# Fitting a minibinder to a DUF4188 protein

How does a small protein grip a surface that offers greasy side chains, bare backbone and positive charge side by side? That is the problem posed by this site on a DUF4188 domain-containing protein from Actinomycetota. It combines a largely nonpolar helical face, neighboring strands, and loops bearing tryptophan and arginine.

The target's sequence is: MAKTIHTGRLTTASDAESVVFLLGMRINRLWAVPEVARVGIAMGRMIAELLRHGNLGLLSARTFVSGRDVMVVQYWRSAEELQEYARADGRHHLPAWRDFNHTMRAAAHIGIWHETYRVAPGMYEAIYVNMPSFGLAAATGGPEPIGAGRHSAAARLSGVEDRPVMEPS

The 70-residue minibinder starts as: RKKDDYTPEEQTALLPYAQALVRLAIFLGSGDKDEEVREQLKNFYSSARKRVKRVLRKTNPELYEELFGN

Predicted structure:
């Protein structure tokens, strides 16, 4: 929960493998108050548990709400750790999903979904300008200054440097 | 009438209420202690809840009773 705004053009500290996990809920019925509250509290508890216990593999998470959609963008150290957490009994995440499946499924008042992306080293890029520690940078130990020749998305994704400035400024 | 057949007035009240509720619920479940954020979320929730009650009491008493009746 850093409030420091970092100036300059910054990127991640590492090119290491990253796992992006998108966990979402759609409020299909706007009046489904108890269900929205129940799932929301469960999501919050899951995030807190994972961030307090850094050995479980979650590196960074951020929640977004837009219209009927709630999404938690998560950065994990490995897919194996994410899968282990998702199947572990006794975790806040697992009990909430079981309750959702038994009591809410037929009513369809709330939708749930997730998407998992395993991203090999060098297969991602990021840039931050006037941002606090955020997203992939927060997950990888950044932010760090962008090196010479890496100011374009193409250079960061390809490993081919930008063309150098021909004249000193 | 069906519960998901909101009038425009009802949807304008319900959507911010659902959004405020979910944001507050996630915050409370997380145990985050940021007092400024907590106060903002509580105010949004309280304001949105008041609006929904006012609108539904008039336009949809059955749903009002389901949500706020005790």
């Amino acid at each position: 929960m850093a409030k420091t705004i970092h100036t300059g053009r910054l990127t991640t500290a590492s090119d290491a493998e990253s796992v992006v996990f998108l966990l979402g809920m759609r409020i299909n019925r706007l009046w489904a108050v108890p269900e929205v509250a129940r799932v929301g509290i469960a999501m919050g508890r899951m995030i807190a548990e994972l961030l307090r216990h850094g050995n479980l593999g979650l590196l960074s998470a951020r929640t977004f709400v837009s219209g009927r959609d709630v999404m938690v963008v998560q950065y994990w150290r490995s897919a194996e750790e994410l899968q282990e957490y998702a199947r572990a009994d006794g975790r806040h995440h697992l009990p909430a999903w079981r309750d959702f499946n038994h009591t809410m499924r037929a009513a369809a008042h709330i939708g749930i979904w997730h998407e998992t992306y395993r991203v090999a080293p060098g297969m991602y890029e990021a840039i931050y300008v006037n941002m606090p520690s955020f997203g992939l940078a927060a997950a990888t130990g950044g932010p760090e200054p962008i090196g010479a020749g890496r100011h374009s998305a193409a250079a960061r994704l390809s490993g081919v440097e930008d063309r150098p400035v021909m004249e000193p400024s | 009438r069906k519960k998901d057949d909101y009038t425009p007035e009802e949807q304008t009240a319900l959507l911010p209420y659902a959004q405020a509720l979910v944001r507050l619920a996630i915050f409370l479940g997380s145990g985050d202690k940021d007092e400024e954020v907590r106060e903002q979320l509580k105010n949004f929730y309280s304001s949105a809840r008041k609006r929904v009650k006012r609108v539904l009491r008039k336009t949809n008493p059955e749903l009002y009773e389901e949500l706020f009746g005790n």

Every structure and outcome here comes from a predictive model, with nothing measured, so real binding may differ. All edits are to the binder. Each mutant is made from, and compared with, the best design so far, called the incumbent.

## 1. Positions 3 and 29

What happens with tryptophan in place of Lys3, in the opening loop, and aspartate in place of Gly29, in the first helix? The calculation strongly disfavors the mutant, and the starting design stays.

Lys3 originally rests against the target's Trp31, while Gly29 makes a backbone-to-backbone hydrogen bond with the target's Arg45. The mutant has no reliable placement on the target, so neither edit can be singled out.

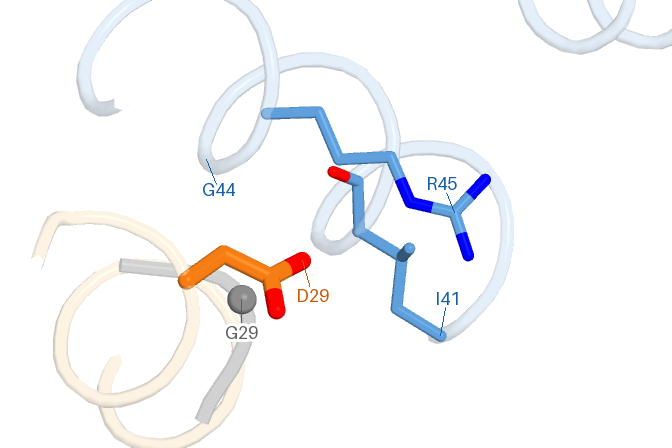
Aspartate in place of Gly29 near target Ile41, Gly44 and Arg45, with the old side chain gray, the new one orange and target residues blue, as in all close-ups. Throughout, dashed lines are the polar contacts of just the one model drawn; only those that persist from model to model count as bonds in the text.

## 2. Positions 14 and 34

How does the binder fare with methionine in place of Leu14, in the first helix, and tryptophan in place of the loop residue Asp34? It outperforms the incumbent in silico, and both edits are carried forward.

Leu14 touches the target's Leu30, and the longer, flexible methionine reaches Trp31 as well. Asp34 only grazes the target's Met1, whereas tryptophan lays its broad ring against it. Either added nonpolar contact could be responsible.

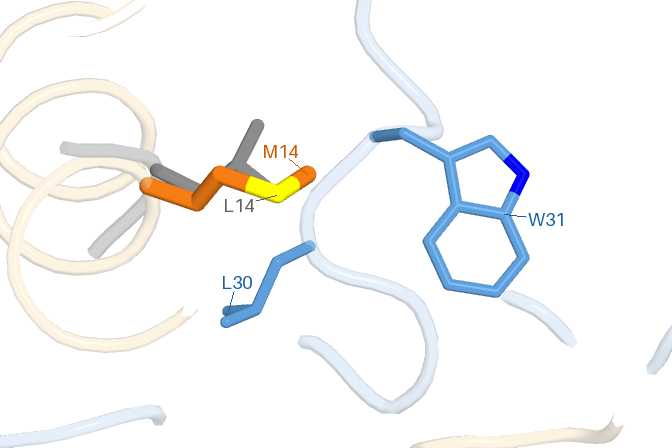
Methionine in place of Leu14, with target Leu30 and Trp31.

## 3. Positions 6 and 26

What follows from histidine in place of Tyr6, in the opening loop, and valine in place of Ile26, in the first helix? This mutant underperforms badly in silico and is dropped.

In the incumbent, Tyr6 leans on the target's Trp31 and Ile26 covers its Gly40 and Met43. Both replacements are smaller and might leave gaps, but the model finds no convincing bound arrangement in which to check.

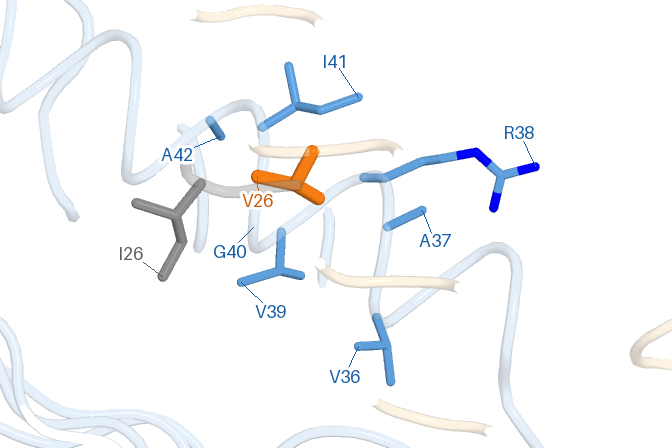
Valine in place of Ile26, overlaid on the earlier design's pose, with target Val36 through Ala42.

## 4. Positions 14 and 18

Within the first helix, what comes of glutamine in place of Met14 and valine in place of Ala18? The pair is disfavored by the calculation, so the incumbent holds.

Glutamine keeps contact with the target's Leu30 and hydrogen-bonds to its backbone, but gives up Trp31. Valine presses on the target's Ile27, Leu30 and Val36, which alanine only brushes. Contacts also shift elsewhere, with binder Leu15 leaving target Arg68 and binder Leu67 leaving target Trp31. Loosening around that tryptophan may outweigh the gains.

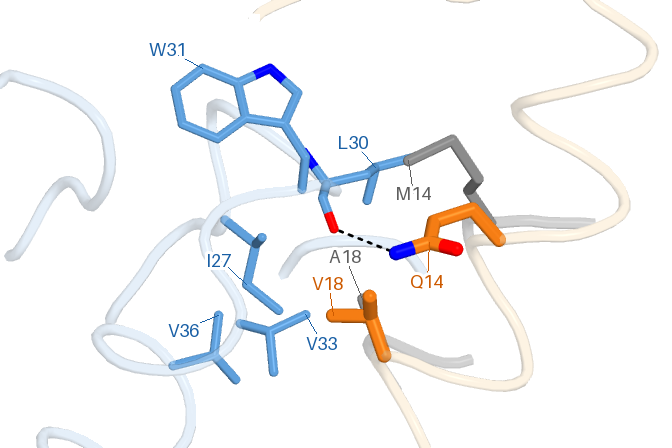
Valine in place of Ala18 and glutamine in place of Met14, with target Ile27, Leu30, Trp31, Val33 and Val36.

## 5. Positions 15 and 22

How does the same helix take phenylalanine in place of Leu15 and methionine in place of Val22? The calculation disfavors them by a wide margin, and neither is kept.

Position 15 trades the target's Gly67 for Leu30 while retaining Arg68. Position 22 still meets the target's Met25, Val36 and Val70 but loses Val65. These modest changes do not explain so large a drop, although both new side chains are bulkier and may fit less comfortably.

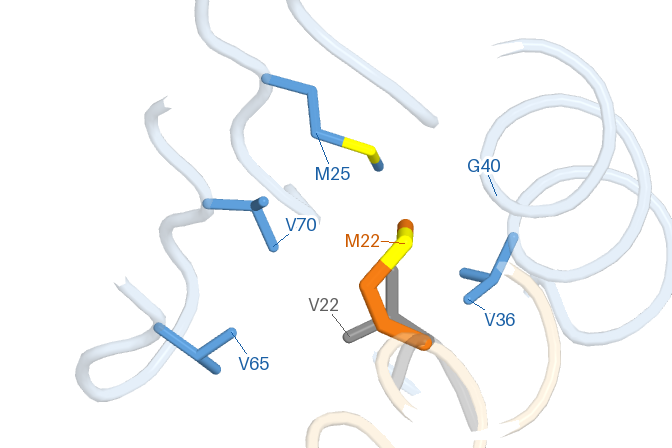
Methionine in place of Val22, with target Met25, Val36, Gly40, Val65 and Val70.

## 6. Positions 4 and 29

What is the effect of glycine in place of Asp4, in the opening loop, with glutamate in place of Gly29? The mutant falls far below the incumbent in silico and is set aside.

Asp4 forms a salt bridge with the target's Arg68 in the incumbent, which glycine cannot do. Gly29 lies lightly against the target's Ile41, Gly44 and Arg45, where glutamate would need more room. With no trustworthy model of the complex, both remain suspects.

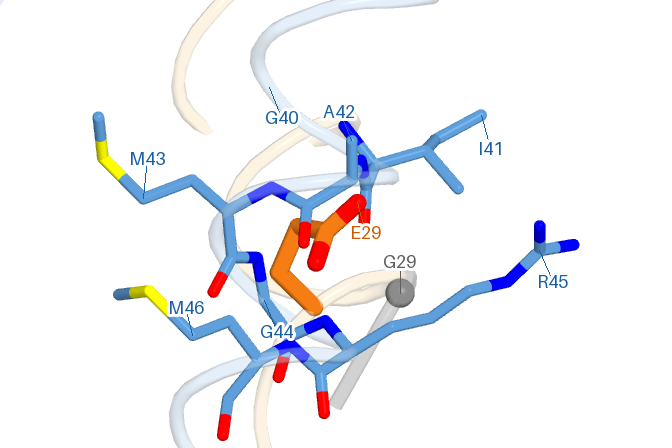
Glutamate in place of Gly29, overlaid on the earlier design's pose, with target Gly40 through Met46.

## 7. Position 25

What does proline in place of Ala25 do in the first helix? It is heavily disfavored by the calculation, and alanine stays.

Ala25 nestles against the target's Ala37 and Gly40, small residues that let two helices approach closely. The mutant cannot be placed with confidence. Proline lacks the backbone hydrogen a helix needs and adds a ring, so distortion and crowding are both plausible.

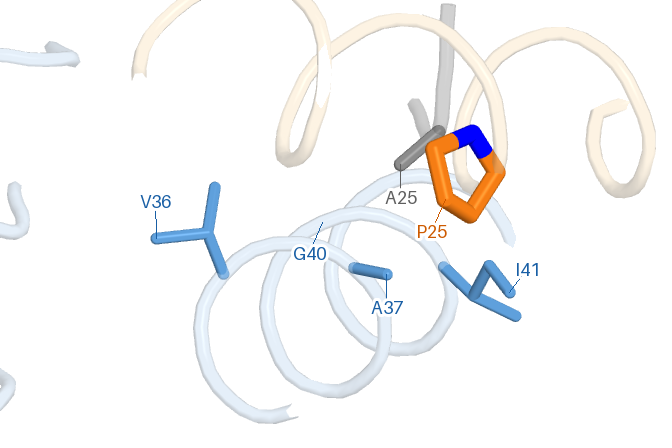
Proline in place of Ala25, overlaid on the earlier design's pose, with target Val36, Ala37, Gly40 and Ile41.

## 8. Positions 14 and 21

Where do leucine in place of Met14 and methionine in place of Leu21, both in the first helix, leave the design? The mutant is about level in silico, and the incumbent is retained.

Leu14 keeps the target's Leu30 but lets go of Trp31, which gains a hydrogen bond from binder Tyr6. Met21 adds the target's Ala37 to the existing contacts with Val33 and Val36. The edits may each matter little, or they may cancel.

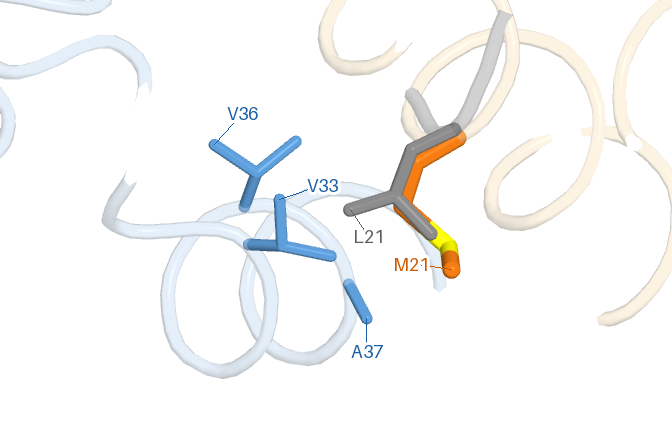
Methionine in place of Leu21, with target Val33, Val36 and Ala37.

## 9. Position 29

What about glutamate in place of Gly29 on its own? It underperforms severely in silico and is not adopted.

Where glycine makes only glancing contact, glutamate lies against the target's Ile41, Gly44 and Arg45 and forms a salt bridge with the arginine. Binder Leu21 gains target Ala37, but binder Val22, Ala25 and Leu67 lose target Val65, Ala37 and Trp31, respectively. Making room for a side chain here seems to unseat the binder elsewhere.

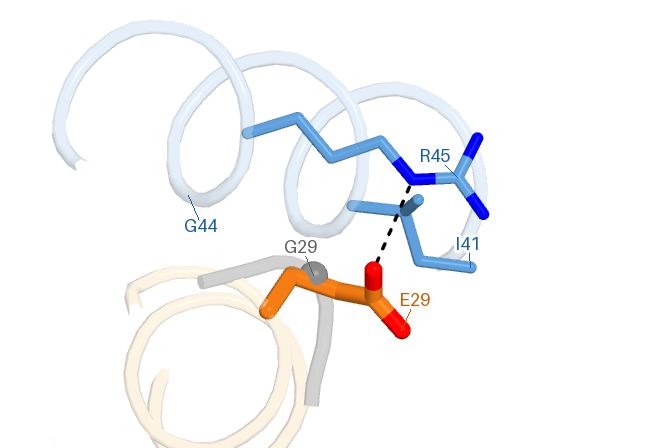
Glutamate in place of Gly29, with target Ile41, Gly44 and Arg45.

## 10. Position 25

How is valine in place of Ala25 received? The calculation disfavors it sharply, leaving the incumbent unchanged.

Alanine's fit against the target's Ala37 and Gly40 again gives way to an uncertain placement. Valine retains the backbone hydrogen that proline lacks, so the likelier shared problem is bulk in a space suited to one methyl group. Both also form helices less readily than alanine.

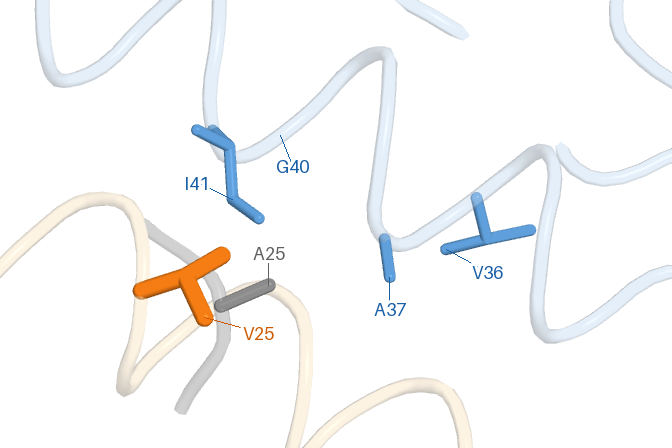
Valine in place of Ala25, overlaid on the earlier design's pose, with target Val36, Ala37, Gly40 and Ile41.

## 11. Position 19

What changes with glutamate in place of Gln19, in the first helix? The edit is favored by the calculation, and this mutant becomes the incumbent.

Like glutamine, glutamate touches the target's Val65 and hydrogen-bonds to the backbone of Gly67, but it also fits against Ser66 and Gly67. Binder Arg23 gains a hydrogen bond to the backbone of target Val65, as binder Val22 loses touch with that residue. A carboxylate is a strong hydrogen-bond acceptor, which may help it settle against this exposed backbone.

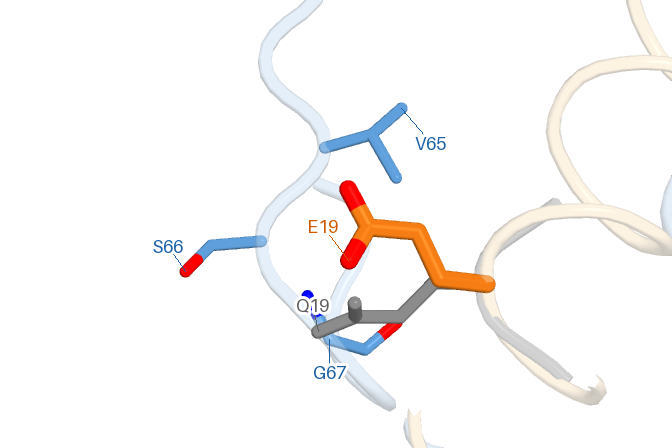
Glutamate in place of Gln19, with target Val65, Ser66 and Gly67.

## 12. Positions 6 and 14

What results from leucine in place of Tyr6, in the opening loop, together with leucine in place of Met14? The combination outperforms the incumbent in silico and takes over.

Both positions retreat from the target's Trp31: Leu6 scarcely reaches it and lacks tyrosine's hydrogen bond, while Leu14 touches only the target's Leu30. However, binder Lys3 now lies against Trp31 and hydrogen-bonds to it through the backbone, and binder Asp4 forms a salt bridge with target Arg29. The loop appears to have found a better seat, though neither edit is tested alone.

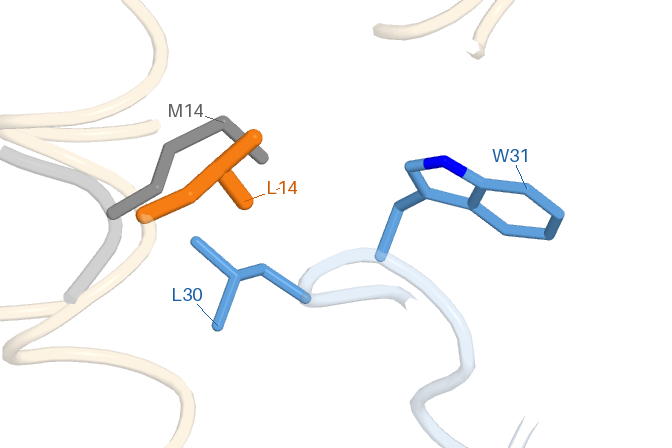
Leucine in place of Met14, with target Leu30 and Trp31.

## 13. Position 67

In the third helix, what does methionine in place of Leu67 bring? The calculation has no real preference, so leucine remains.

Both side chains rest on the target's Trp31. They are similar in size and greasiness, and either seems adequate cover for the ring.

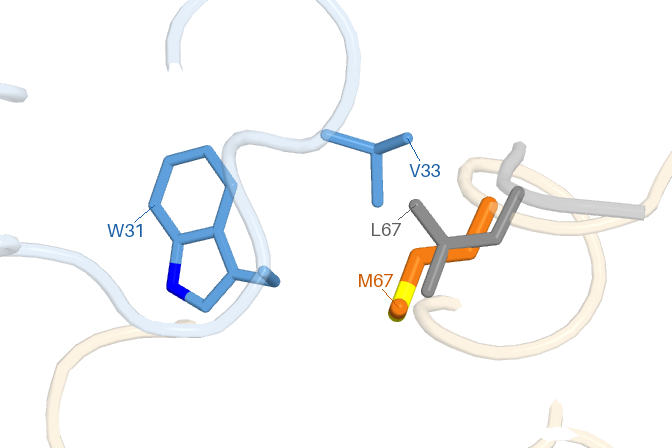
Methionine in place of Leu67, with target Trp31 and Val33.

## 14. Positions 4 and 21

How do alanine in place of Asp4 and phenylalanine in place of Leu21 play out? Together they underperform by a long way in silico, and both are discarded.

In the opening loop, alanine forfeits the salt bridge to the target's Arg29 and hardly touches it. In the first helix, phenylalanine adds the target's Ala37 to Val33 and Val36. Binder Leu6 gains target Trp31, while binder Ala18 loses target Leu30. Lost charge and added bulk could each contribute.

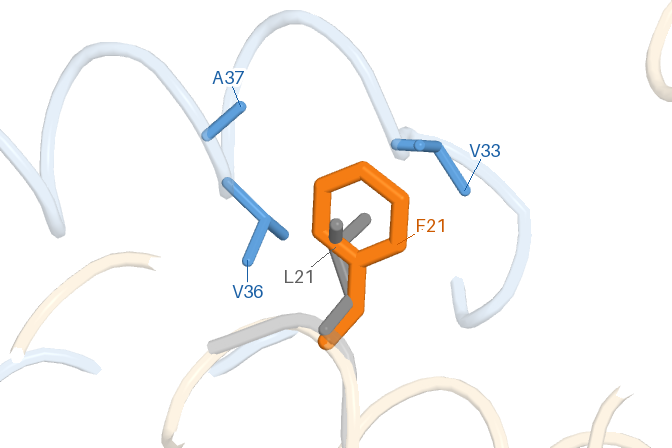
Phenylalanine in place of Leu21, with target Val33, Val36 and Ala37.

## 15. Positions 4 and 21

And if valine in place of Asp4 accompanies phenylalanine in place of Leu21? The calculation strongly disfavors this pairing too, and the incumbent stands.

Valine stays in contact with the target's Arg29 but cannot pair with its charge, suggesting that contact alone is insufficient. Phe21 again reaches the target's Ala37, while binder Ala25 loses that residue and binder Ile26 loses target Met43.

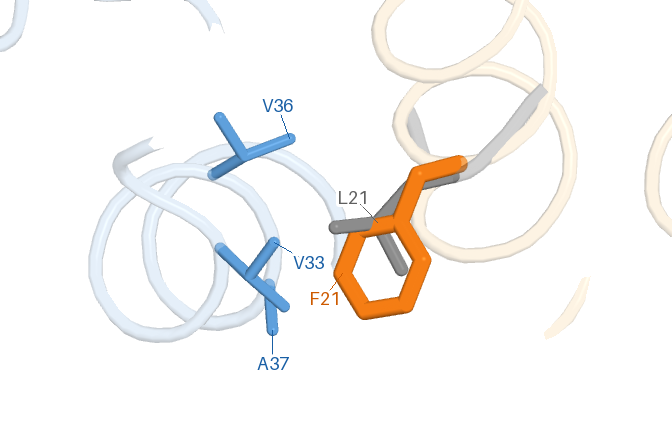
Phenylalanine in place of Leu21, shown among target Val33, Val36 and Ala37.

## 16. Position 21

What does phenylalanine in place of Leu21 do by itself? It underperforms in silico, though less severely than in either pairing, and leucine is kept.

The ring meets the target's Val33, Val36 and Ala37, but binder Ile26 parts from target Met43. A rigid ring may prop the helices apart where leucine or flexible methionine can fit. The milder loss also implies that replacing Asp4 carries its own cost in the previous two mutants.

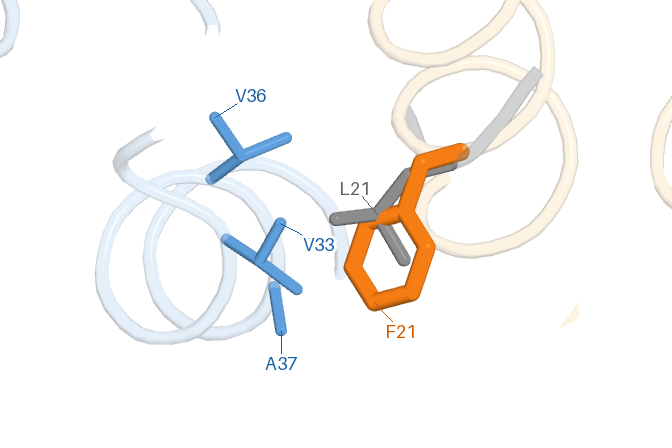
Phenylalanine in place of Leu21, beside target Val33, Val36 and Ala37.

## 17. Positions 19 and 26

What becomes of the design with phenylalanine in place of Glu19 and methionine in place of Ile26, both in the first helix? It is disfavored by a large margin in the calculation, and neither edit survives.

Phenylalanine retains the target's Val65 but cannot hydrogen-bond to Gly67. Methionine keeps the target's Gly40 and Met43, exchanging Val70 for Thr63. Binder Val22 also loses target Met25 and Val36, and binder Ala18 loses target Leu30. The nonpolar center seems to loosen, through either edit or both.

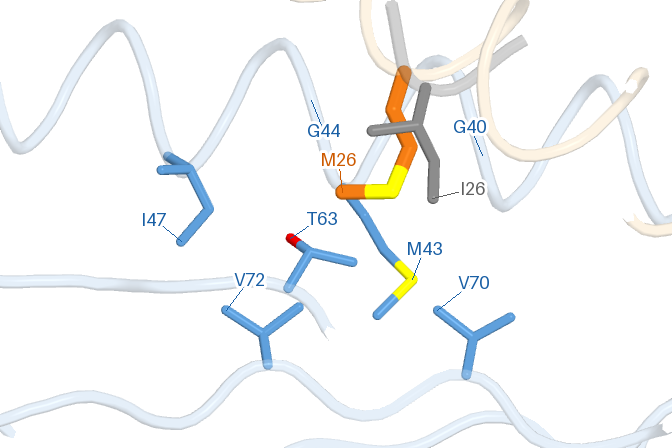
Methionine in place of Ile26, with target Gly40, Met43, Gly44, Ile47, Thr63, Val70 and Val72.

## 18. Position 29

How does glutamate in place of Gly29 fare in the present incumbent? It underperforms in silico, less drastically than before, and glycine stays.

Glutamate again contacts the target's Ile41, Gly44 and Arg45, with a salt bridge replacing glycine's backbone hydrogen bond to Arg45. Despite some new contacts elsewhere, binder Ala18, Ala25 and Leu67 lose target Leu30, Ala37 and Trp31, respectively. The last two losses repeat those of mutant 9, supporting the idea that a side chain here displaces the binder.

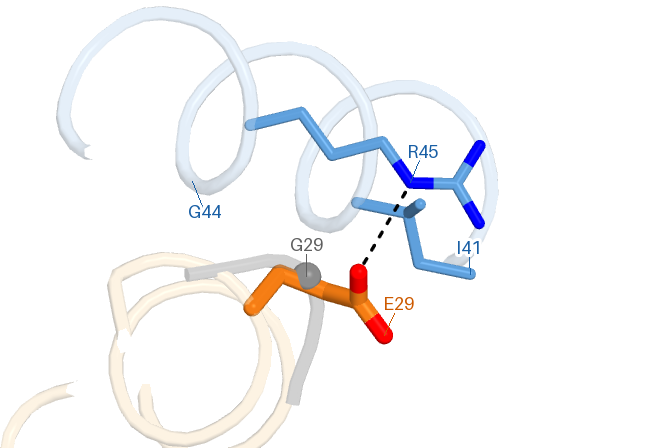
Glutamate in place of Gly29, beside target Ile41, Gly44 and Arg45.

## What this target wants

The best design overall is mutant 12: RKKDDLTPEEQTALLPYAEALVRLAIFLGSGDKWEEVREQLKNFYSSARKRVKRVLRKTNPELYEELFGN

It far outperforms the starting design in silico, and its interface is predicted with confidence. It carries leucine in place of Tyr6, glutamate in place of Gln19 and tryptophan in place of Asp34, with position 14 back at leucine.

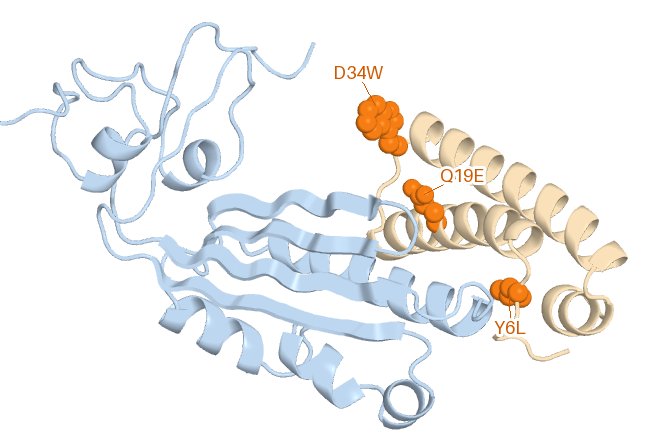
The final complex, with the target pale blue, the binder pale orange and side chains that differ from the start as orange spheres.

The predictions favor a closely fitted first helix with moderately sized nonpolar side chains. Binder Leu14, Leu15 and Ala18 gather around target Leu30, and binder Tyr17 and Leu21 cover target Val33. Binder Val22 and Ile26 fill the patch between the target's helix and strands. Opposite the target's Gly40 and Arg45, the favored residues are the smallest: alanine at binder position 25 and glycine at 29.

Around this center, the predictions favor specific polar partners. Binder Glu19 and Arg23 hydrogen-bond to the backbone of target Gly67 and Val65, and binder Asp4 pairs with target Arg29. The target's Trp31 is covered by binder Lys3, Leu63 and Leu67, with methionine serving about as well at 67. Leu6 and Trp34 arrive alongside other edits, so their individual worth is uncertain.

The calculations argue against enlarging binder positions 25 or 29, putting phenylalanine at 21, or removing the acid at 4. An added contact, even a salt bridge, can accompany a worse prediction when the rest of the interface shifts to accommodate it.